# Designing a nanobody against a 3'-phosphate/5'-hydroxy nucleic acid ligase

The target is a 3'-phosphate/5'-hydroxy nucleic acid ligase from a marine sediment metagenome.

Target sequence: MIKLRYEVNKISDYKWEIPKGQKEGMKVPCIIFANEDLLIKADQDNALEQVVNVATLPGVVKASFAICP

Starting nanobody, numbered sequentially along the chain: EVQLVESGGGVVQPGGSLRLSCAASGSSVSTNIMAWYRQAPGKQRELVALIIPSGITQSADSVKGRFTISRVNAKDTVYLQMNSLRPEDTALYYCYMQEYLGGKLTDYWGQGTLVTVSS

Predicted complex (target, then binder):
């Protein structure tokens, strides 16, 4: 699909998932609410890296969530 | 080295408010993930709230609508505003930084500040 620093699965038109295992230590997946253009911009701005890093936090549950404006 | 120093804990009645502060040195609150954790006696440490460099915040369901994390980058300080406190909020509250530098993640913990909510 689109070339990002992480493998991203499309759940719906405005909902994307970075599955566990994309970075060592991820305890949950990441769920990102964005269209494709905003997703690409978030990756270019290193915001996807921040969202993935949240998924590595001690005690994080369910998912790392991000809403891209 | 990175140091995190919490303050603002104390004893408060149910329904009361407190504001916790965490002063960081050795690294910046603006470029790292900052969080508050808490641990009640005999319980596991739990994530309470976090703020990422972009300014997005998240809170645990148990405190959502009652606790707000914020930061003042110029002071290298993170805050936890705790409103509508309940006895189950009684815990030792820890400031936490996940430093991301050179592609490496490093965890730093404060010493904790005690919050007691009792009537």
């Amino acid at each position: 699909m689109i070339k990002l620093r992480y493998e991203v699965n499309k759940i719906s038109d405005y909902k994307w998932e970075i599955p566990k295992g994309q970075k060592e230590g991820m305890k949950v997946p990441c769920i990102i609410f964005a269209n494709e253009d905003l997703l690409i911009k978030a990756d270019q701005d290193n915001a996807l890296e921040q969202v993935v890093n949240v998924a590595t936090l001690p005690g994080v549950v369910k998912a790392s969530f991000a809403i891209c404006p | 080295e990175v140091q995190l120093v919490e303050s603002g804990g104390g004893v408060v009645q149910p329904g009361g408010s407190l504001r916790l502060s965490c002063a960081a040195s050795g690294s910046s609150v603006s470029t790292n993930i900052m969080a508050w954790y808490r641990q009640a006696p005999g319980k596991q440490r739990e994530l309470v709230a976090l703020i990422i460099p972009s300014g997005i915040t998240q809170s645990a369901d148990s405190v959502k609508g009652r606790f707000t994390i914020s930061r003042v980058n110029a002071k290298d300080t993170v805050y936890l505003q705790m409103n509508s406190l309940r006895p189950e909020d009684t815990a030792l509250y820890y400031c936490y930084m996940q430093e991301y530098l050179g592609g490496k993640l490093t965890d730093y913990w404060g010493q904790g500040t005690l919050v007691t909510v009792s009537s």

None of these binders has been made or tested, so every structure and binding effect is a prediction.

## I33->K/I52->V/Y100->W

Problem: Is I33->K/I52->V/Y100->W bad news for binding?

Solution: Yes, predicted binding suffers badly. In the starting nanobody, our template, I33 packs against target N53, V54 and L57, I52 touches target Q50, and Y100 hydrogen-bonds to target E49. The variant has no reliable pose. Lysine may suit that largely nonpolar patch poorly, but no substitution can be singled out.

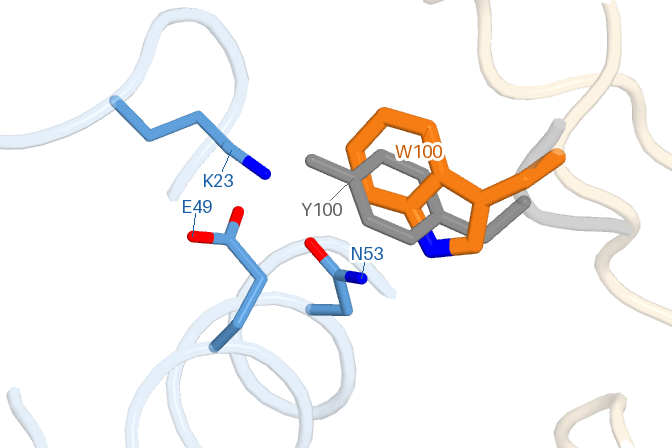
Y100->W laid onto the earlier pose, with the old side chain gray, the new one orange, and target K23, E49 and N53 blue. The close-ups each come from a single predicted structure, whose polar contacts are dashed; some don't hold up in repeat predictions, and the text doesn't count them.

## L105->V

Problem: What's the binding verdict on L105->V?

Solution: Unfavorable, with far weaker predicted binding. The template's L105, in CDR3, rests against target N53 and T56. With valine, no convincing pose emerges, perhaps because the shorter, branched side chain cannot fill the same space.

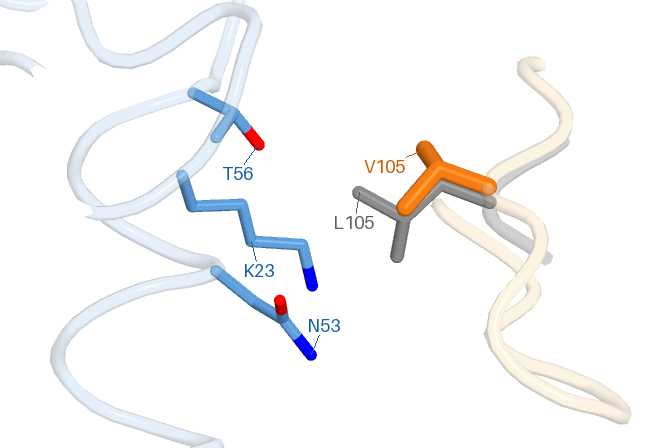
L105->V with target K23, N53 and T56.

## L50->G

Problem: How would you characterize the outcome of L50->G?

Solution: Computed binding is severely impaired. The binder's L50, in CDR2, makes hydrophobic contact with target V54, and the glycine variant fails to settle into a dependable pose. Removing the side chain probably leaves a cavity and loosens the backbone.

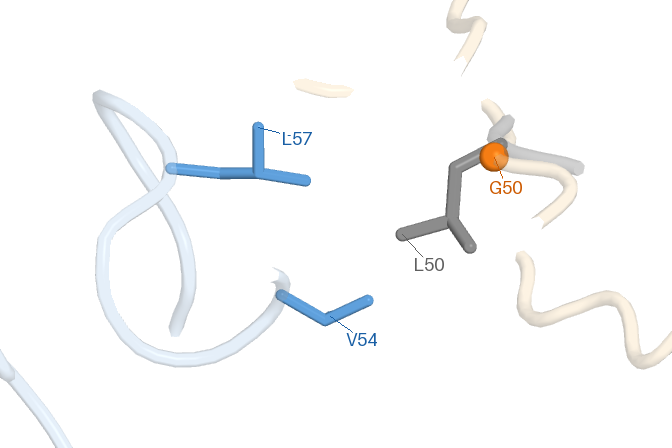
L50->G with target V54 and L57.

## Y100->Q

Problem: Does Y100->Q spell trouble for binding?

Solution: No, predicted binding rises. The binder's Y100 packs against and hydrogen-bonds to target E49. Glutamine keeps a bond to E49 and adds one to target N53, although binder L105 loses touch with target T56. A flexible polar side chain seems to suit this polar spot better than an aromatic ring. The variant becomes the template.

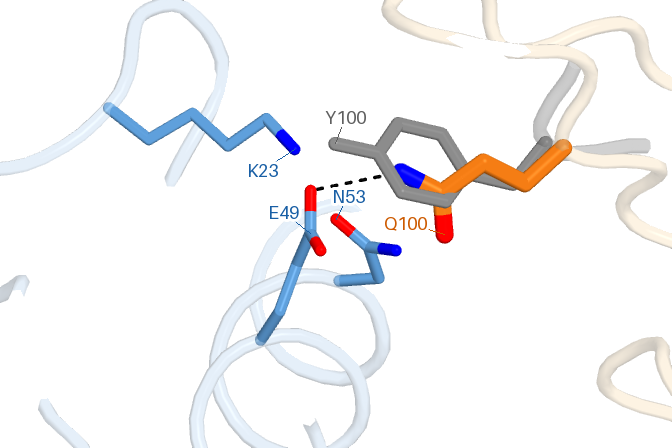
Y100->Q with target K23, E49 and N53.

## L50->Y

Problem: What's the verdict on L50->Y?

Solution: Favorable, with stronger modelled binding. Tyrosine keeps leucine's contact with target V54, reaches target L57 and hydrogen-bonds to the backbone of target F65, while binder Q58 gives up its own contacts with F65. The likely advantage is a ring that covers nonpolar surface while its hydroxyl meets a backbone partner. Y50 joins Q100 in the template.

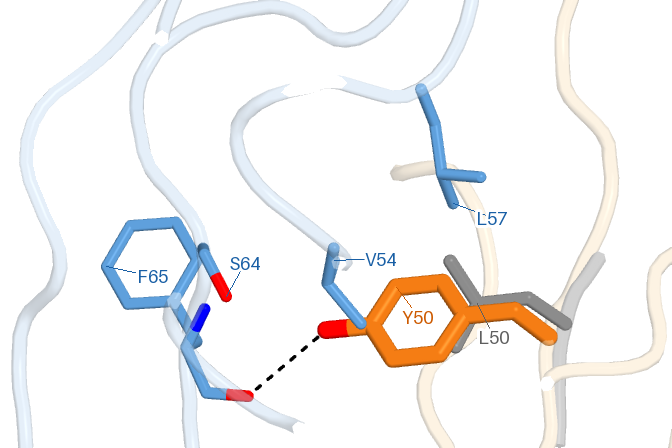
L50->Y with target V54, L57, S64 and F65.

## I33->R/I56->F/L105->T

Problem: How does binding fare with I33->R/I56->F/L105->T?

Solution: It is predicted to be greatly impaired. In the template, I33 sits against target N53, V54 and L57, I56 against target A66, and L105 against target N53. The variant has no trustworthy pose. Added charge, added bulk or lost reach could each be responsible.

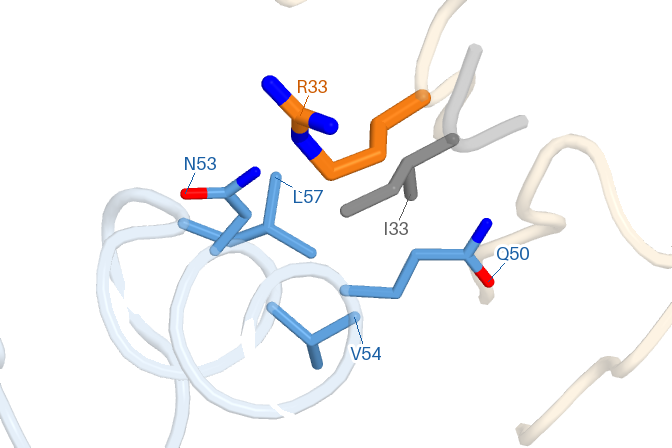
I33->R with target Q50, N53, V54 and L57.

## E99->R

Problem: Is E99->R bad news for binding?

Solution: No, the prediction is neutral. Neither glutamate nor arginine at this CDR3 position makes a lasting contact with the target, which probably explains why reversing the charge matters so little. The template keeps E99.

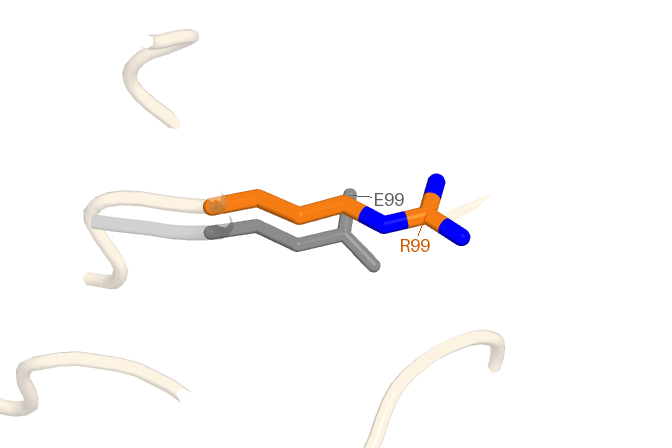
E99->R, with no target residue close enough to draw.

## D107->Y

Problem: Where does the verdict fall on D107->Y?

Solution: Against it, with weaker predicted binding. The binder's D107 only grazes target P58, and tyrosine finds no steady partner. Elsewhere, binder Q98 gains a hydrogen bond to the backbone of target N53, while binder I52 loses contact with target Q50. The effect may be indirect, and these contacts do not clearly explain it.

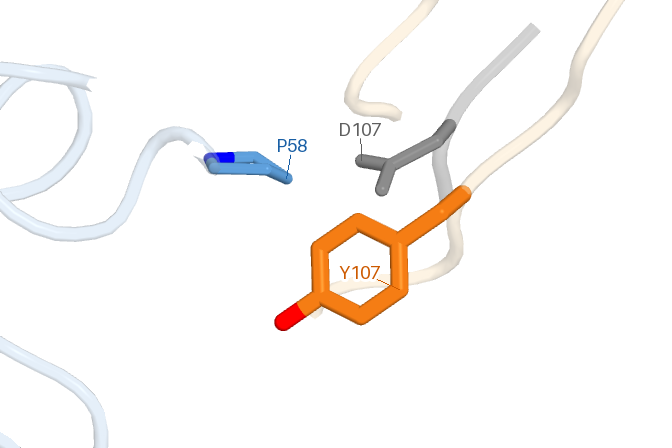
D107->Y with target P58.

## Q100->R

Problem: How would you describe the outcome of Q100->R?

Solution: Computed binding is essentially unchanged. Arginine trades glutamine's hydrogen bonds to target E49 and N53 for a bond to target T56 and packing against N53. It also brings positive charge near target K23, and binder L105 slips off N53. Gains and losses may cancel, and the template keeps Q100.

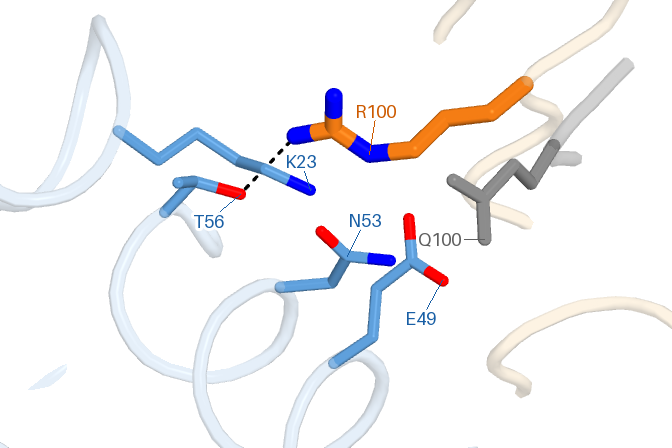
Q100->R with target K23, E49, N53 and T56.

## I52->Q

Problem: Does I52->Q hurt binding?

Solution: No, the predicted effect is neutral. The template's I52, in CDR2, leans on target Q50, whereas glutamine leans on target V54. One packing contact apparently substitutes for the other, and I52 stays.

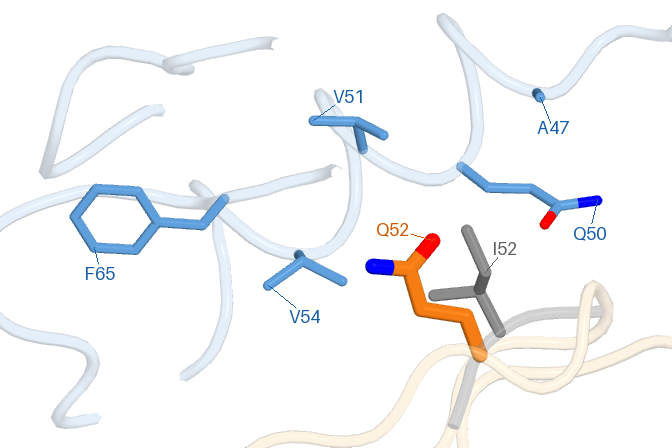
I52->Q with target A47, Q50, V51, V54 and F65.

## S54->N

Problem: What's the binding verdict on S54->N?

Solution: Indifferent, with no real change expected. Binder position 54, in CDR2, hydrogen-bonds to target Q50 through its backbone with either residue. Exchanging one small polar side chain for another seems to add nothing, so the template keeps S54.

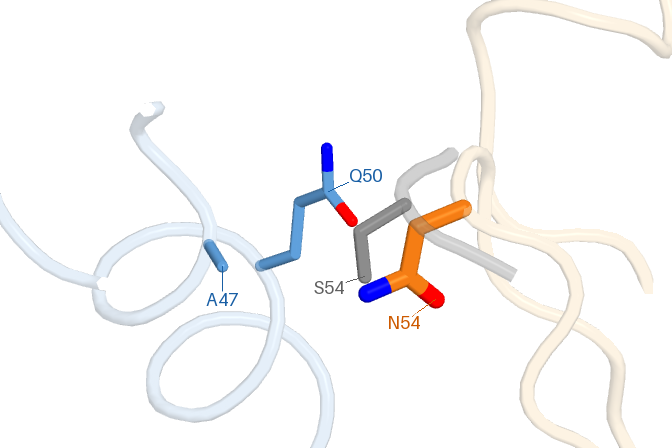
S54->N with target A47 and Q50.

## L105->E

Problem: How does L105->E turn out?

Solution: Predicted binding is impaired. Glutamate forms a salt bridge with target K23 but gives up leucine's packing against target N53, and binder Q100 loses its bond to target E49. A salt bridge may not repay the cost of stripping water from a charged group and disturbing its neighbors.

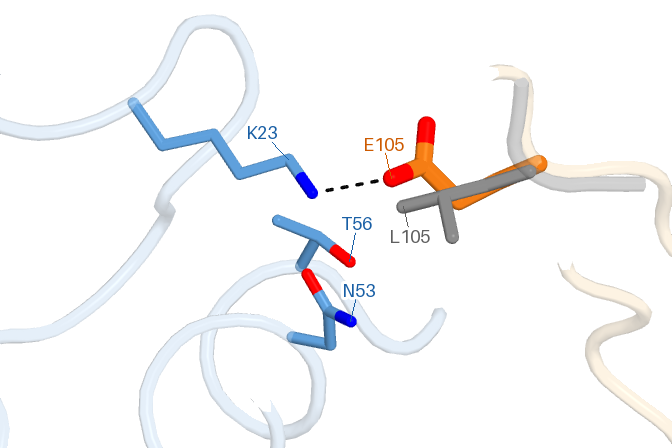
L105->E with target K23, N53 and T56.

## I52->Y/S54->Y/L105->W

Problem: Is I52->Y/S54->Y/L105->W bad news for binding?

Solution: Yes, modelled binding drops sharply. Binder Y52 extends isoleucine's packing from target Q50 to V51 and V54, and hydrogen-bonds to target S64 and the F65 backbone. Binder Y54 trades the bond to Q50 for one to the target's D45 backbone, and touches target A47.

However, binder W105 abandons target N53 and only brushes K23 and T56, while binder Q100 loses target E49. Disruption in CDR3 may outweigh the new CDR2 contacts, though the substitutions cannot be separated.

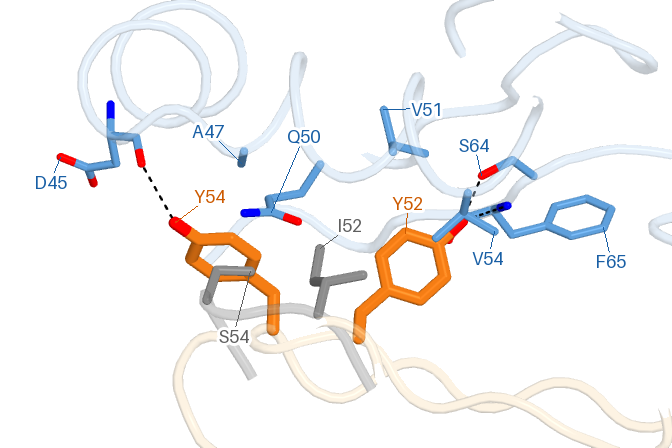
I52->Y and S54->Y with target D45, A47, Q50, V51, V54, S64 and F65.

## Y50->L/I52->L/Q98->K

Problem: What's the verdict on Y50->L/I52->L/Q98->K?

Solution: Unfavorable, with much weaker predicted binding. Binder L50 loses tyrosine's bond to the target's F65 backbone and barely reaches V54 and L57. Binder L52 leaves target Q50 and just skims V54, and binder S54 loses its bond to Q50. Binder K98 keeps glutamine's contacts with target T56 and L57 and engages T56 further. A loosened CDR2 is a plausible cause, but the lysine's role is not isolated.

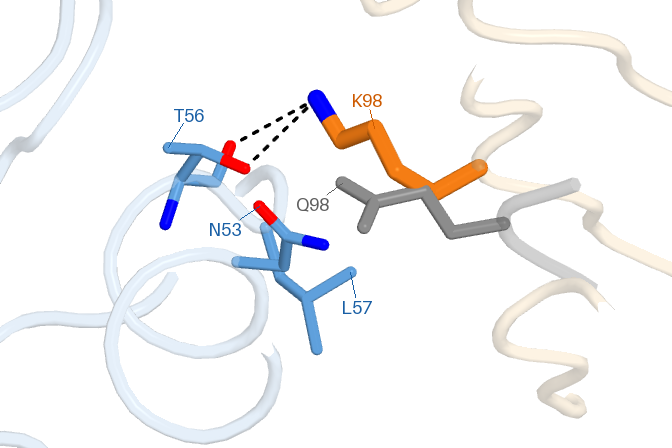
Q98->K with target N53, T56 and L57.

## P53->L/S54->L/E99->R

Problem: How would you characterize the outcome of P53->L/S54->L/E99->R?

Solution: Predicted binding is greatly improved. Where binder P53 packs only against target Q50, L53 also reaches N46 and A47 and hydrogen-bonds to Q50 through its backbone, using an NH that proline lacks. Binder L54 exchanges serine's backbone bond to Q50 for packing against target A42, D45 and A47. Binder R99 makes no steady contact.

Nearby, binder T31 gains a backbone bond to target Q50, I33 packs against Q50, and I52 reaches target V51, while binder Y50 lets go of target L57. Since E99->R alone is neutral, the leucines probably drive the gain by covering the alanines, though their shares are unknown. All three substitutions enter the template.

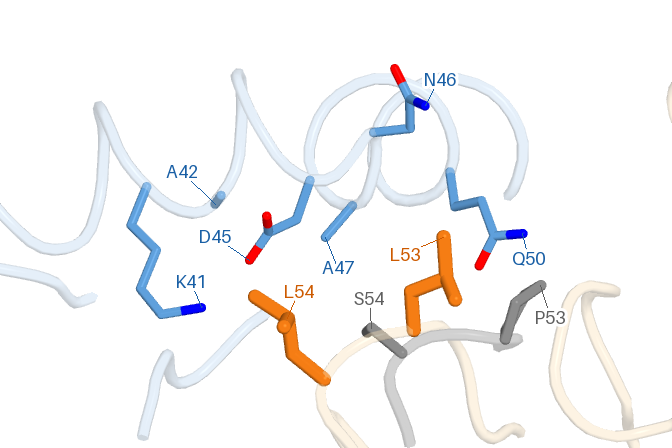
P53->L and S54->L with target K41, A42, D45, N46, A47 and Q50.

## Q100->N

Problem: Does Q100->N set binding back?

Solution: No, the computed effect is neutral. The shorter asparagine keeps the hydrogen bond to target E49 and drops the one to target N53, suggesting that the latter is dispensable. The template keeps Q100.

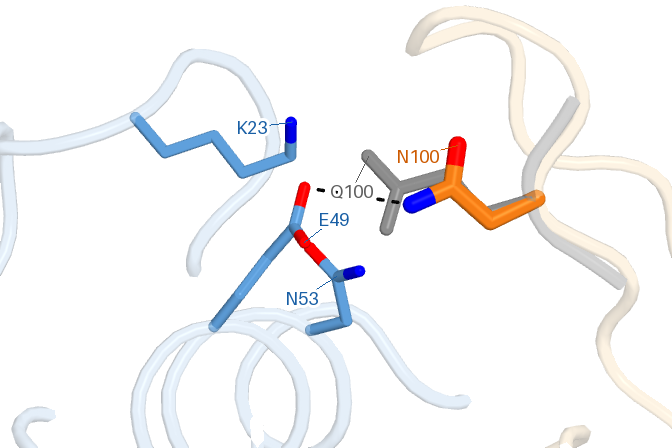
Q100->N with target K23, E49 and N53.

## T31->Q

Problem: What's the binding verdict on T31->Q?

Solution: Indifferent, with no real change predicted. This CDR1 residue hydrogen-bonds to target Q50 through its backbone before and after, so the side chain probably matters little. T31 stays.

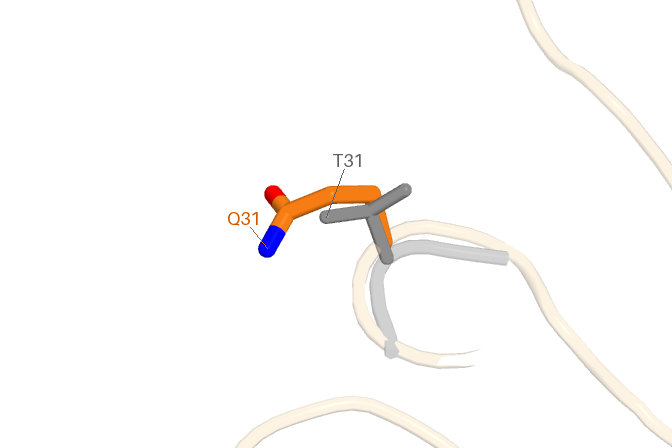
T31->Q, with no target residue near enough to be shown.

## L53->F

Problem: How does binding fare with L53->F?

Solution: It is predicted to be severely impaired. Phenylalanine keeps leucine's contacts with target A47 and Q50 but swaps N46 for D45. Binder L54 loses target A42 and A47, and binder I56 loses target C68, although binder L105 regains target T56. The rigid ring seems to push its CDR2 neighbors out of place, so L53 stays.

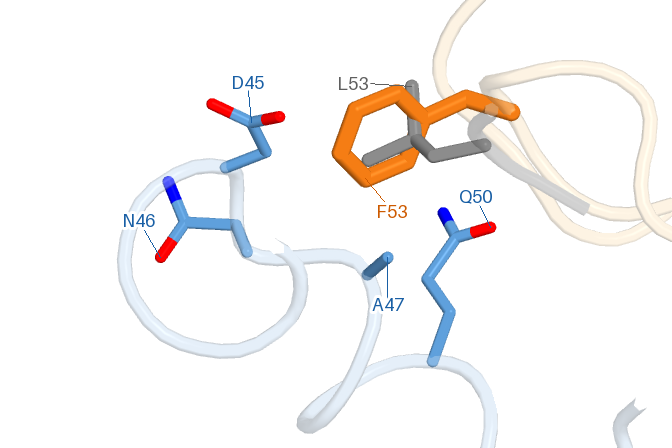
L53->F with target D45, N46, A47 and Q50.

## What this target wants from a binder

The best design carries L50->Y/P53->L/S54->L/E99->R/Y100->Q. It has a confidently modelled interface and far better predicted binding than the starting nanobody.

Final sequence: EVQLVESGGGVVQPGGSLRLSCAASGSSVSTNIMAWYRQAPGKQRELVAYIILLGITQSADSVKGRFTISRVNAKDTVYLQMNSLRPEDTALYYCYMQRQLGGKLTDYWGQGTLVTVSS

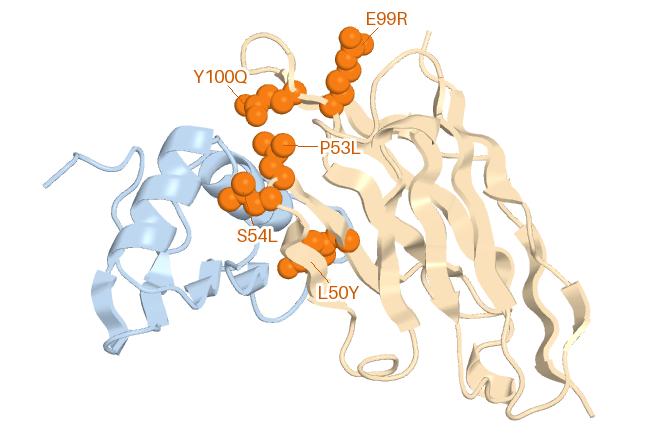
The final complex, with the target pale blue, the binder pale orange and the substituted side chains as orange spheres.

The predictions favor a CDR2 that packs closely against the target. At binder position 50, tyrosine covers target V54 and bonds to the F65 backbone. Leucines at binder positions 53 and 54 together cover the patch around target A42, D45, N46 and A47. Target Q50 is a hub, receiving backbone bonds from binder T31 and L53 and packing from I33 and I52.

In CDR3, the predictions favor a flexible polar residue at position 100, near target E49 and N53, and leucine at 105. Binder Q98 bonds to target T56 and, with Y96, packs against target L57. Framework contacts persist from the start, with Y37 on target P58 and D61 paired with target K62, though neither is varied here. Binder positions 31 and 99 tolerate the changes tried, as does 52 with glutamine.

The predictions argue against glycine at binder position 50, phenylalanine at 53, valine or glutamate at 105, and tyrosine at 107. Positive charge at 33 is suspect, but it appears only alongside other substitutions. Throughout, new contacts are worth judging alongside what they cost neighboring residues.